# Side-chain substitutions in a nanobody against an ANTAR domain-containing protein

The target is an ANTAR domain-containing protein from Ancylobacter.

Target sequence: MREHDEIVDAMAISLAQSTCDLADEREVALLLLSAGYDEREIADHRRQAVRLAAASRRTDSICAGLSGGAYG

Starting nanobody, numbered sequentially along the chain: EVQLLESGGGEVQPGGSLRLSCAASGFTISDYYMSWYRQAPGKQREWVSTIWRSGSTERAESVKGRFTISRDNAKNTLYLQMSSLRAEDTAVYYCAALYTDWSRLRIYSYWGQGTLVTVKP

Predicted complex (target, then binder):
Amino acid sequence: MREHDEIVDAMAISLAQSTCDLADEREVALLLLSAGYDEREIADHRRQAVRLAAASRRTDSICAGLSGGAYG
Amino acid sequence: EVQLLESGGGEVQPGGSLRLSCAASGFTISDYYMSWYRQAPGKQREWVSTIWRSGSTERAESVKGRFTISRDNAKNTLYLQMSSLRAEDTAVYYCAALYTDWSRLRIYSYWGQGTLVTVKP
């Protein structure tokens, strides 16, 4: 069983790495459903996940140790 | 220096099996979210599977029942066991290590160079 913090972290990572419009709740929900999260998980955690993902995008703060990620 | 080195890709017939490996150095894989992603030509990168720091695993619906992520902490190596392979699974497969820092509101990520899996018709 996954801890709450790990769920939010995983969602945030998925969102940060996507091209999803983080202000578009429908796009966010569809992305998270396709990643395998259920509706309850999304409802409970998506807002926190979006907060971290948006902050990471603003700072370009996903640090690559090696080049070669699709992120770019 | 942080490195991720994927291996095990190749050509395989439909219904076949492959095991991908990702040897990590410069960090301990059990401290990170370790994941496999894939990217087929002309498509967006797609999440495949993740092993959590706790050892619990998740996978995309498209690979459920066919792909199994695992790790060997003593060898600092991540694996993806792929079975019942289909043409749709043809892609470059990437190993990723991710870490979240909520106090700094940052996600750190490290990526390998990828290993090609081709499922022949």

Every structure and verdict here comes from prediction rather than measurement.

## The base of CDR3 and the neighbouring loops

The first candidate carries L98H, at the base of CDR3, and its predicted affinity is much higher than that of the starting design. Leucine touches only target I13, whereas histidine lies against both I13 and Q17. Nearby, the binder's framework R45 gains a hydrogen bond to target Q17, and binder R106 shifts from target S61 to T59. A flat ring seems to span the gap between I13 and Q17, a helical turn apart, better than leucine does. This candidate becomes the parent, the design on which further substitutions are made.

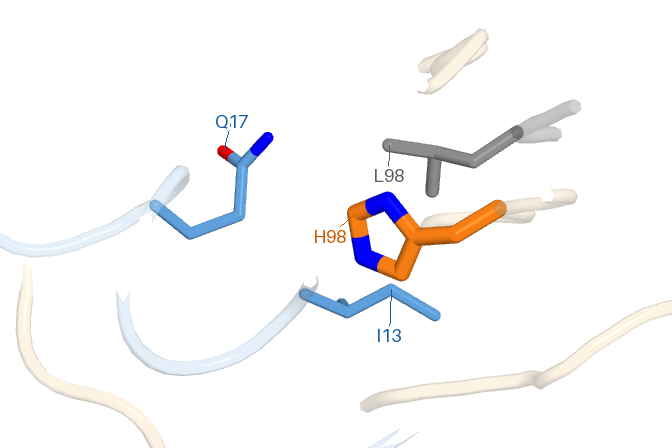
L98H beside target I13 and Q17, with the old side chain in gray, the new one in orange and target residues in blue. Dashes in these pictures mark polar contacts in a single prediction; the discussion ignores those that don't recur across predictions.

With Y33S in CDR1, predicted affinity is much lower. The parent's tyrosine rests on target E6, D9 and I13 and hydrogen-bonds to D9. The serine variant yields no reliable model of the complex, but so short a side chain presumably can neither cover that helix face nor carry its hydroxyl out to D9. Y33 stays.

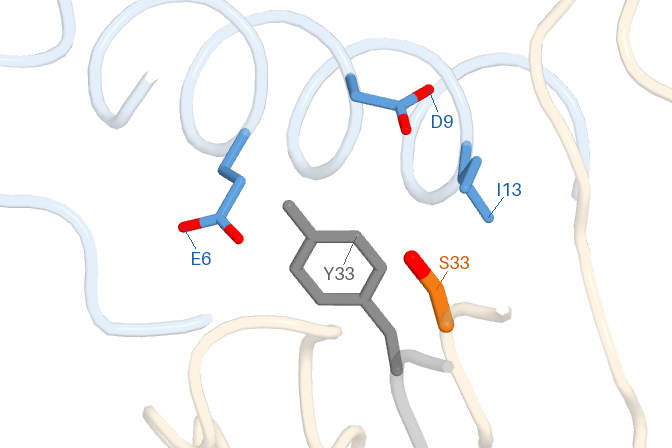
Y33S with target E6, D9 and I13.

S54H, in CDR2, lowers predicted affinity. Serine hydrogen-bonds to target E6 through both its backbone and its side chain. Histidine still bonds to E6 and leans against it, but the backbone bond is gone. The smaller residue probably lets the glutamate approach the loop more closely, and the parent keeps it.

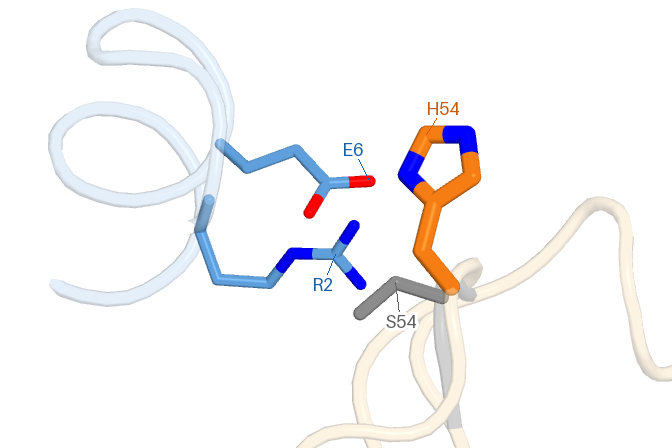
S54H near target R2 and E6.

## CDR3 against the target helices

The next candidate combines W52F/T100V/W102R, in CDR2 and CDR3, and its predicted affinity is lower. Phenylalanine keeps W52's contacts with target E6 and A10, exchanging I7 for R2. Valine resembles T100 in shape but has no hydroxyl, and it loses both the hydrogen bond to target D9 and the contact with target L52. Arginine forms a salt bridge with target D9 and bonds to the backbone of D5, but gives up W102's packing against target Q48 and L52.

Elsewhere, binder Y37 leaves target Q17, and binder R53 loses its salt bridge to target E6. The loss cannot be assigned to any one substitution, and none is kept.

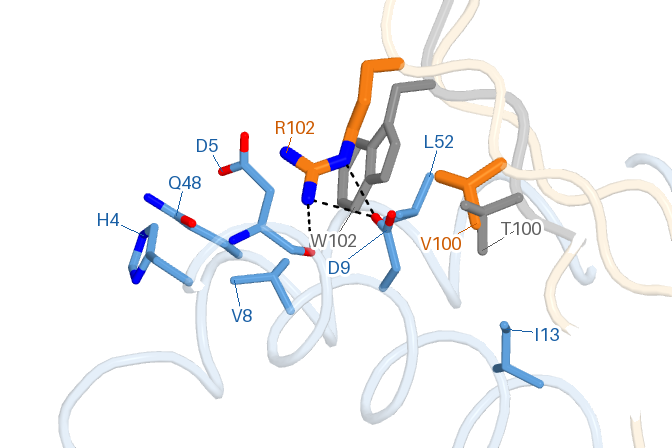
W102R and T100V among target D5, V8, D9, I13, Q48 and L52.

For R53H/H98L/T100Y, predicted affinity falls far below the parent's, and the set is dropped. No trustworthy binding geometry emerges, so we can only consider what is removed. Binder R53, in CDR2, pairs its charge with target E6 and D9, H98 reaches target Q17, and T100 bonds to target D9 while nestling against I13 and L52. Restoring L98 undoes the earlier gain, though all three changes may contribute.

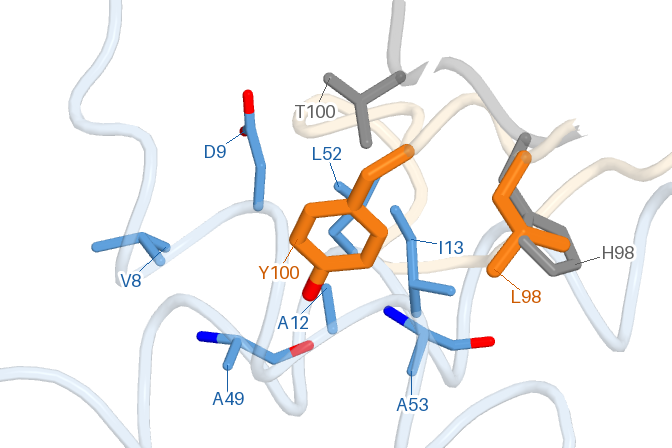
T100Y and H98L laid onto the parent's pose, with target D9, A12, I13 and L52.

T100F/W102T/I107V, all in CDR3, also gives much lower predicted affinity. In the parent, these three residues converge on target L52. T100 and W102 hydrogen-bond to target D9, while I107 also covers target A12, I13 and S56. The variant cannot be placed with confidence. Plausibly it puts bulk where there is little room and removes it where the target offers a hydrophobic surface. The parent is unchanged.

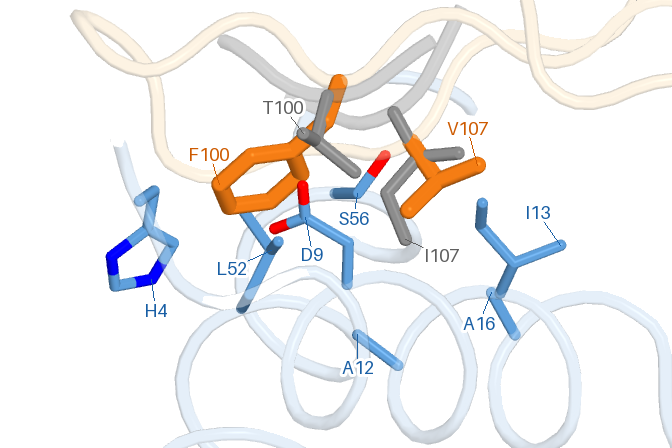
I107V and T100F superimposed on the parent's pose, near target D9, A12, I13, L52 and S56.

T100Y alone makes predicted affinity much lower and is rejected. Again there is no dependable complex to inspect. Threonine fits among target D9, I13 and L52, offering a hydroxyl to the carboxylate and a methyl group to its nonpolar neighbours, and I suspect an aromatic ring is too large for that space. This substitution could by itself account for the result with R53H/H98L/T100Y, and it casts suspicion on T100F too.

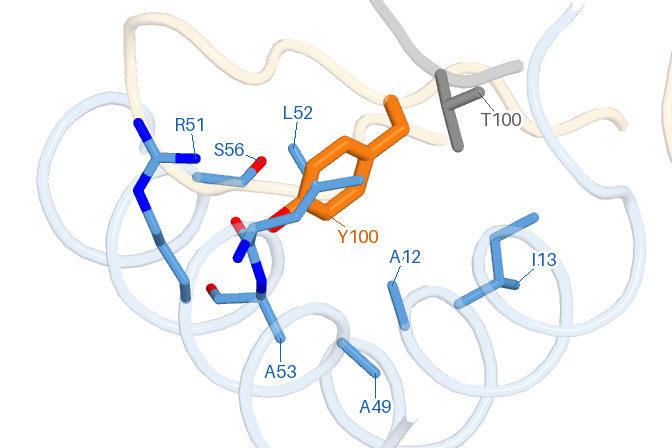
T100Y laid onto the parent's pose, with target A12, I13, L52 and S56.

Further along CDR3, L105W/R106S/I107V brings a large drop in predicted affinity. The parent's L105 lies against target R51, L52 and A55, R106 meets target T59, and I107 sits between the target's A12/I13 and L52/S56 surfaces. Enlarging one side chain while shortening the next two may spoil this fit, but the variant's placement is too uncertain to tell. I107V now appears in two discarded candidates, neither of which isolates it.

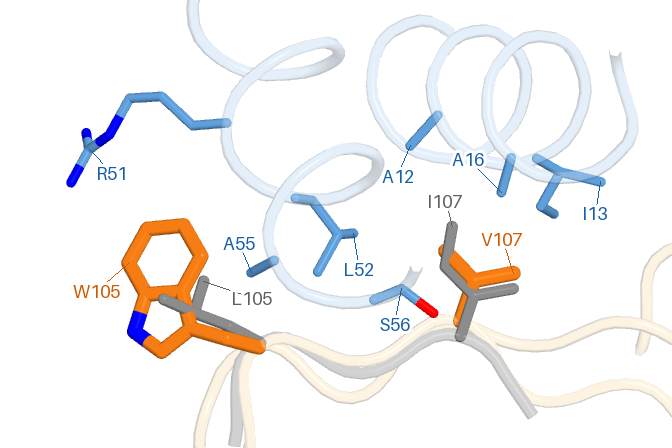
I107V and L105W with target A12, I13, R51, L52, A55 and S56.

## CDR2 beside target E6

W52N raises predicted affinity and gives the new parent. Tryptophan touches target E6, I7 and A10, whereas asparagine touches only E6, and binder R53 also loses its salt bridge to that glutamate. The contacts do not explain the gain. A bulky indole may be awkward beside this acidic patch, but that is conjecture.

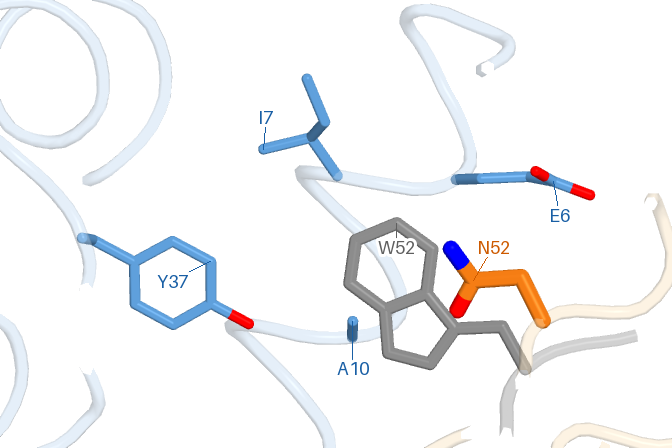
W52N with target E6, I7, A10 and Y37.

On this parent, N52F/R59Y/S109P has much lower predicted affinity and is set aside. No convincing complex is modelled. In the parent, N52 contacts target E6, R59 in CDR2 only grazes target A35 and G36, and S109 in CDR3 hydrogen-bonds to target Q17. Proline is a reasonable suspect, since it removes that hydroxyl and constrains the backbone, and F52 does permit a defined complex in an earlier candidate. Still, the three effects cannot be separated.

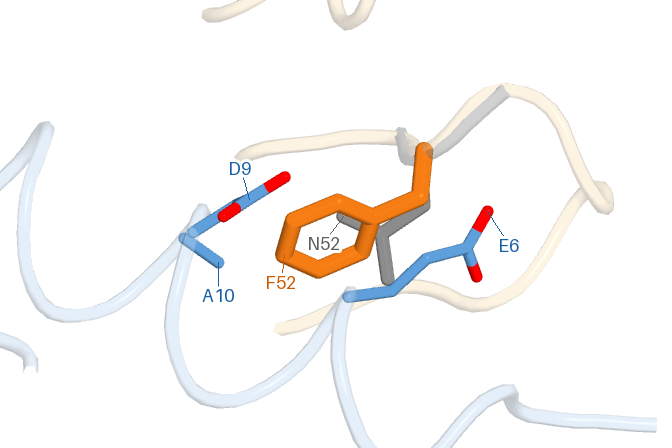
N52F laid onto the parent's pose, beside target E6, D9 and A10.

## The middle of CDR3

With W102R on its own, predicted affinity is much lower. Tryptophan hydrogen-bonds to target D9 while spreading its ring over V8, Q48 and L52. Arginine keeps V8 and makes salt bridges to target D5 and D9, but leaves Q48 and L52. The parent's salt bridge from binder R106 to target D60 also disappears. Charge pairing apparently cannot replace an indole that spans both helices, so W102 stays. The earlier triple containing W102R loses less, but it has a different parent and other changes alongside.

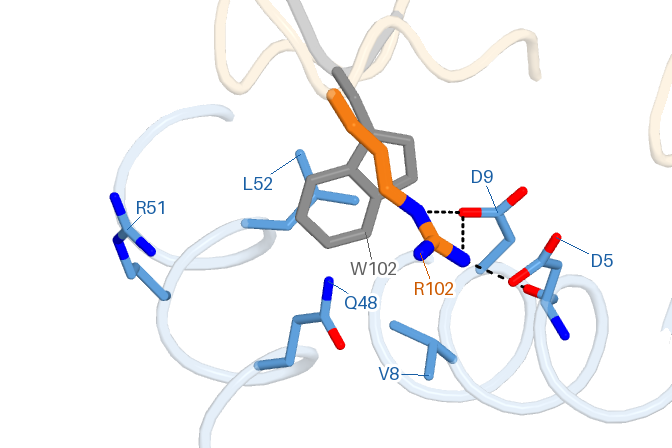
W102R among target D5, V8, D9, Q48 and L52.

I107M sharply lowers predicted affinity. Methionine touches the same target residues as isoleucine, namely A12, I13, L52 and S56, yet the backbone hydrogen bond to S56 is lost. Binder T100 also comes away from target I13, and binder R106 from target T59 and D60. The likely reading is that the stiffer, β-branched isoleucine seats this whole stretch of loop in a way that flexible methionine does not. I107 is retained.

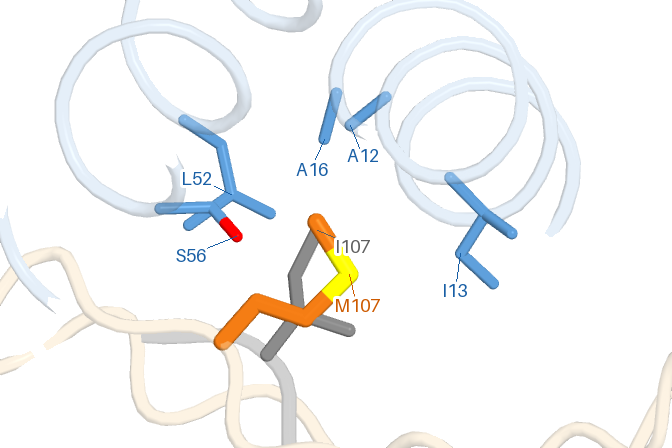
I107M with target A12, I13, A16, L52 and S56.

Next door, R106M leaves predicted affinity lower than the parent's. Methionine preserves the packing against target T59 but cannot form arginine's salt bridge with D60. That points to a useful role for the positive charge, and R106 remains.

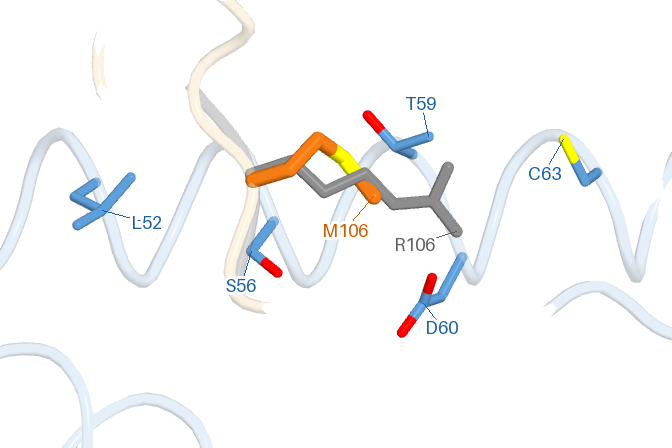
R106M near target S56, T59 and D60.

## The helix face from target E6 to Q17

Predicted affinity is higher with N52L/H98F/S109Q, and all three substitutions pass into the parent. Leucine touches target E6 as asparagine does, and phenylalanine keeps histidine's contacts with target I13 and Q17. Glutamine, longer than serine, retains the hydrogen bond to target Q17 and also reaches D60, while framework Q44 of the binder loses its packing against target T19. The new link to D60 is an attractive explanation, but the more hydrophobic side chains at binder positions 52 and 98 could matter as much.

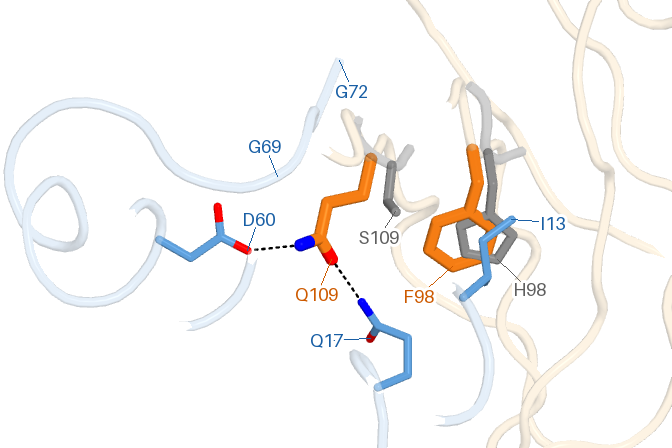
H98F and S109Q with target I13, Q17 and D60.

Back in CDR1, Y33L has lower predicted affinity and is not kept. Leucine still lies against target D9 and I13 and trades E6 for A10, but it cannot hydrogen-bond to D9. Binder R53 gains a backbone bond to target E6, while binder R106 loses its salt bridge to target D60. The penalty is milder than for serine, albeit on a different parent, which suggests that hydrophobic bulk does part of tyrosine's job.

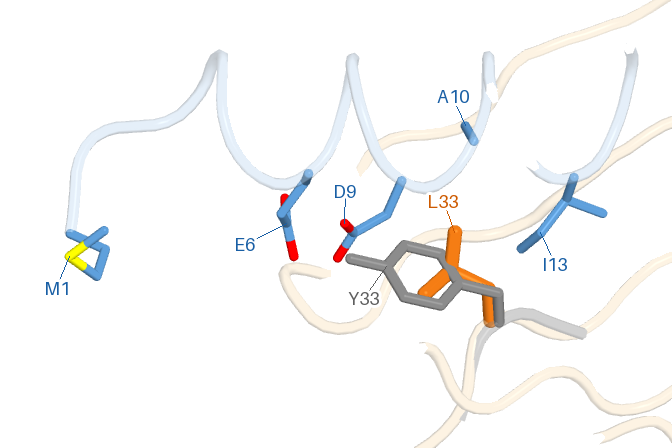
Y33L beside target E6, D9, A10 and I13.

Y33V/S54Y/F98H sends predicted affinity much lower, and the parent stands. The variant has no reliably modelled interface. It removes the tyrosine that bonds to target D9, puts a large ring in place of the serine that holds target E6, and returns histidine to the site over target I13 and Q17. Since H98 serves in earlier parents, and single changes at binder positions 33 and 54 are unfavourable, those two are the likelier causes.

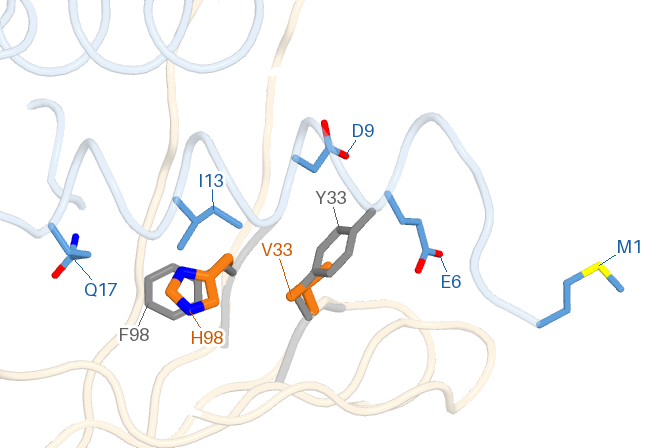
Y33V and F98H with target E6, D9, I13 and Q17.

## The interface as a whole

The best design is the N52L/H98F/S109Q candidate. It differs from the start by W52L/L98F/S109Q, its predicted affinity is much higher, and its interface is modelled with confidence.

Final sequence: EVQLLESGGGEVQPGGSLRLSCAASGFTISDYYMSWYRQAPGKQREWVSTILRSGSTERAESVKGRFTISRDNAKNTLYLQMSSLRAEDTAVYYCAAFYTDWSRLRIYQYWGQGTLVTVKP

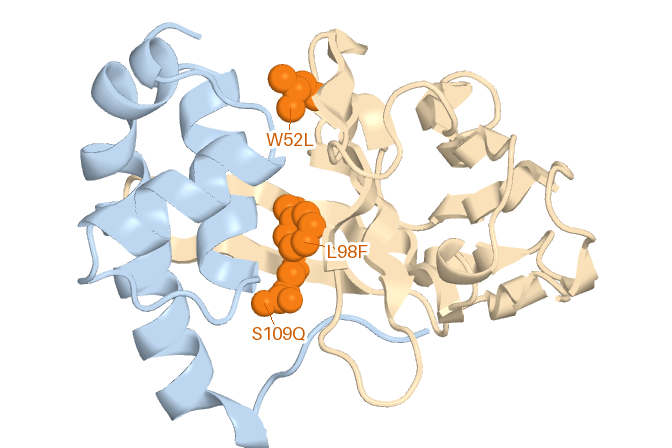
The final complex, with the target in pale blue, the binder in pale orange and side chains that differ from the start as orange spheres.

The predictions favor a binder that covers the hydrophobic surface around target I13 and L52 while supplying polar partners to E6, D9, Q17 and D60. At the centre, binder Y33 and W102 each combine aromatic packing with a hydrogen bond to target D9. Position 100 suits a small, hydroxyl-bearing threonine, and position 107 a branched isoleucine whose backbone bonds to target S56.

Around that core, the models prefer a ring at binder position 98 over target I13 and Q17, serine at 54 for target E6, and arginine at 106 for target D60. Binder Q109 links target Q17 and D60, though its separate worth is untested, and binder position 52 does well with something smaller than tryptophan.

The predictions argue against an aromatic ring at binder position 100, extra bulk at 54 and smaller residues at 33. They also discourage two exchanges that look reasonable on paper: arginine for W102, which adds salt bridges at the expense of packing, and methionine for I107, which keeps the same neighbours but loses the backbone hydrogen bond.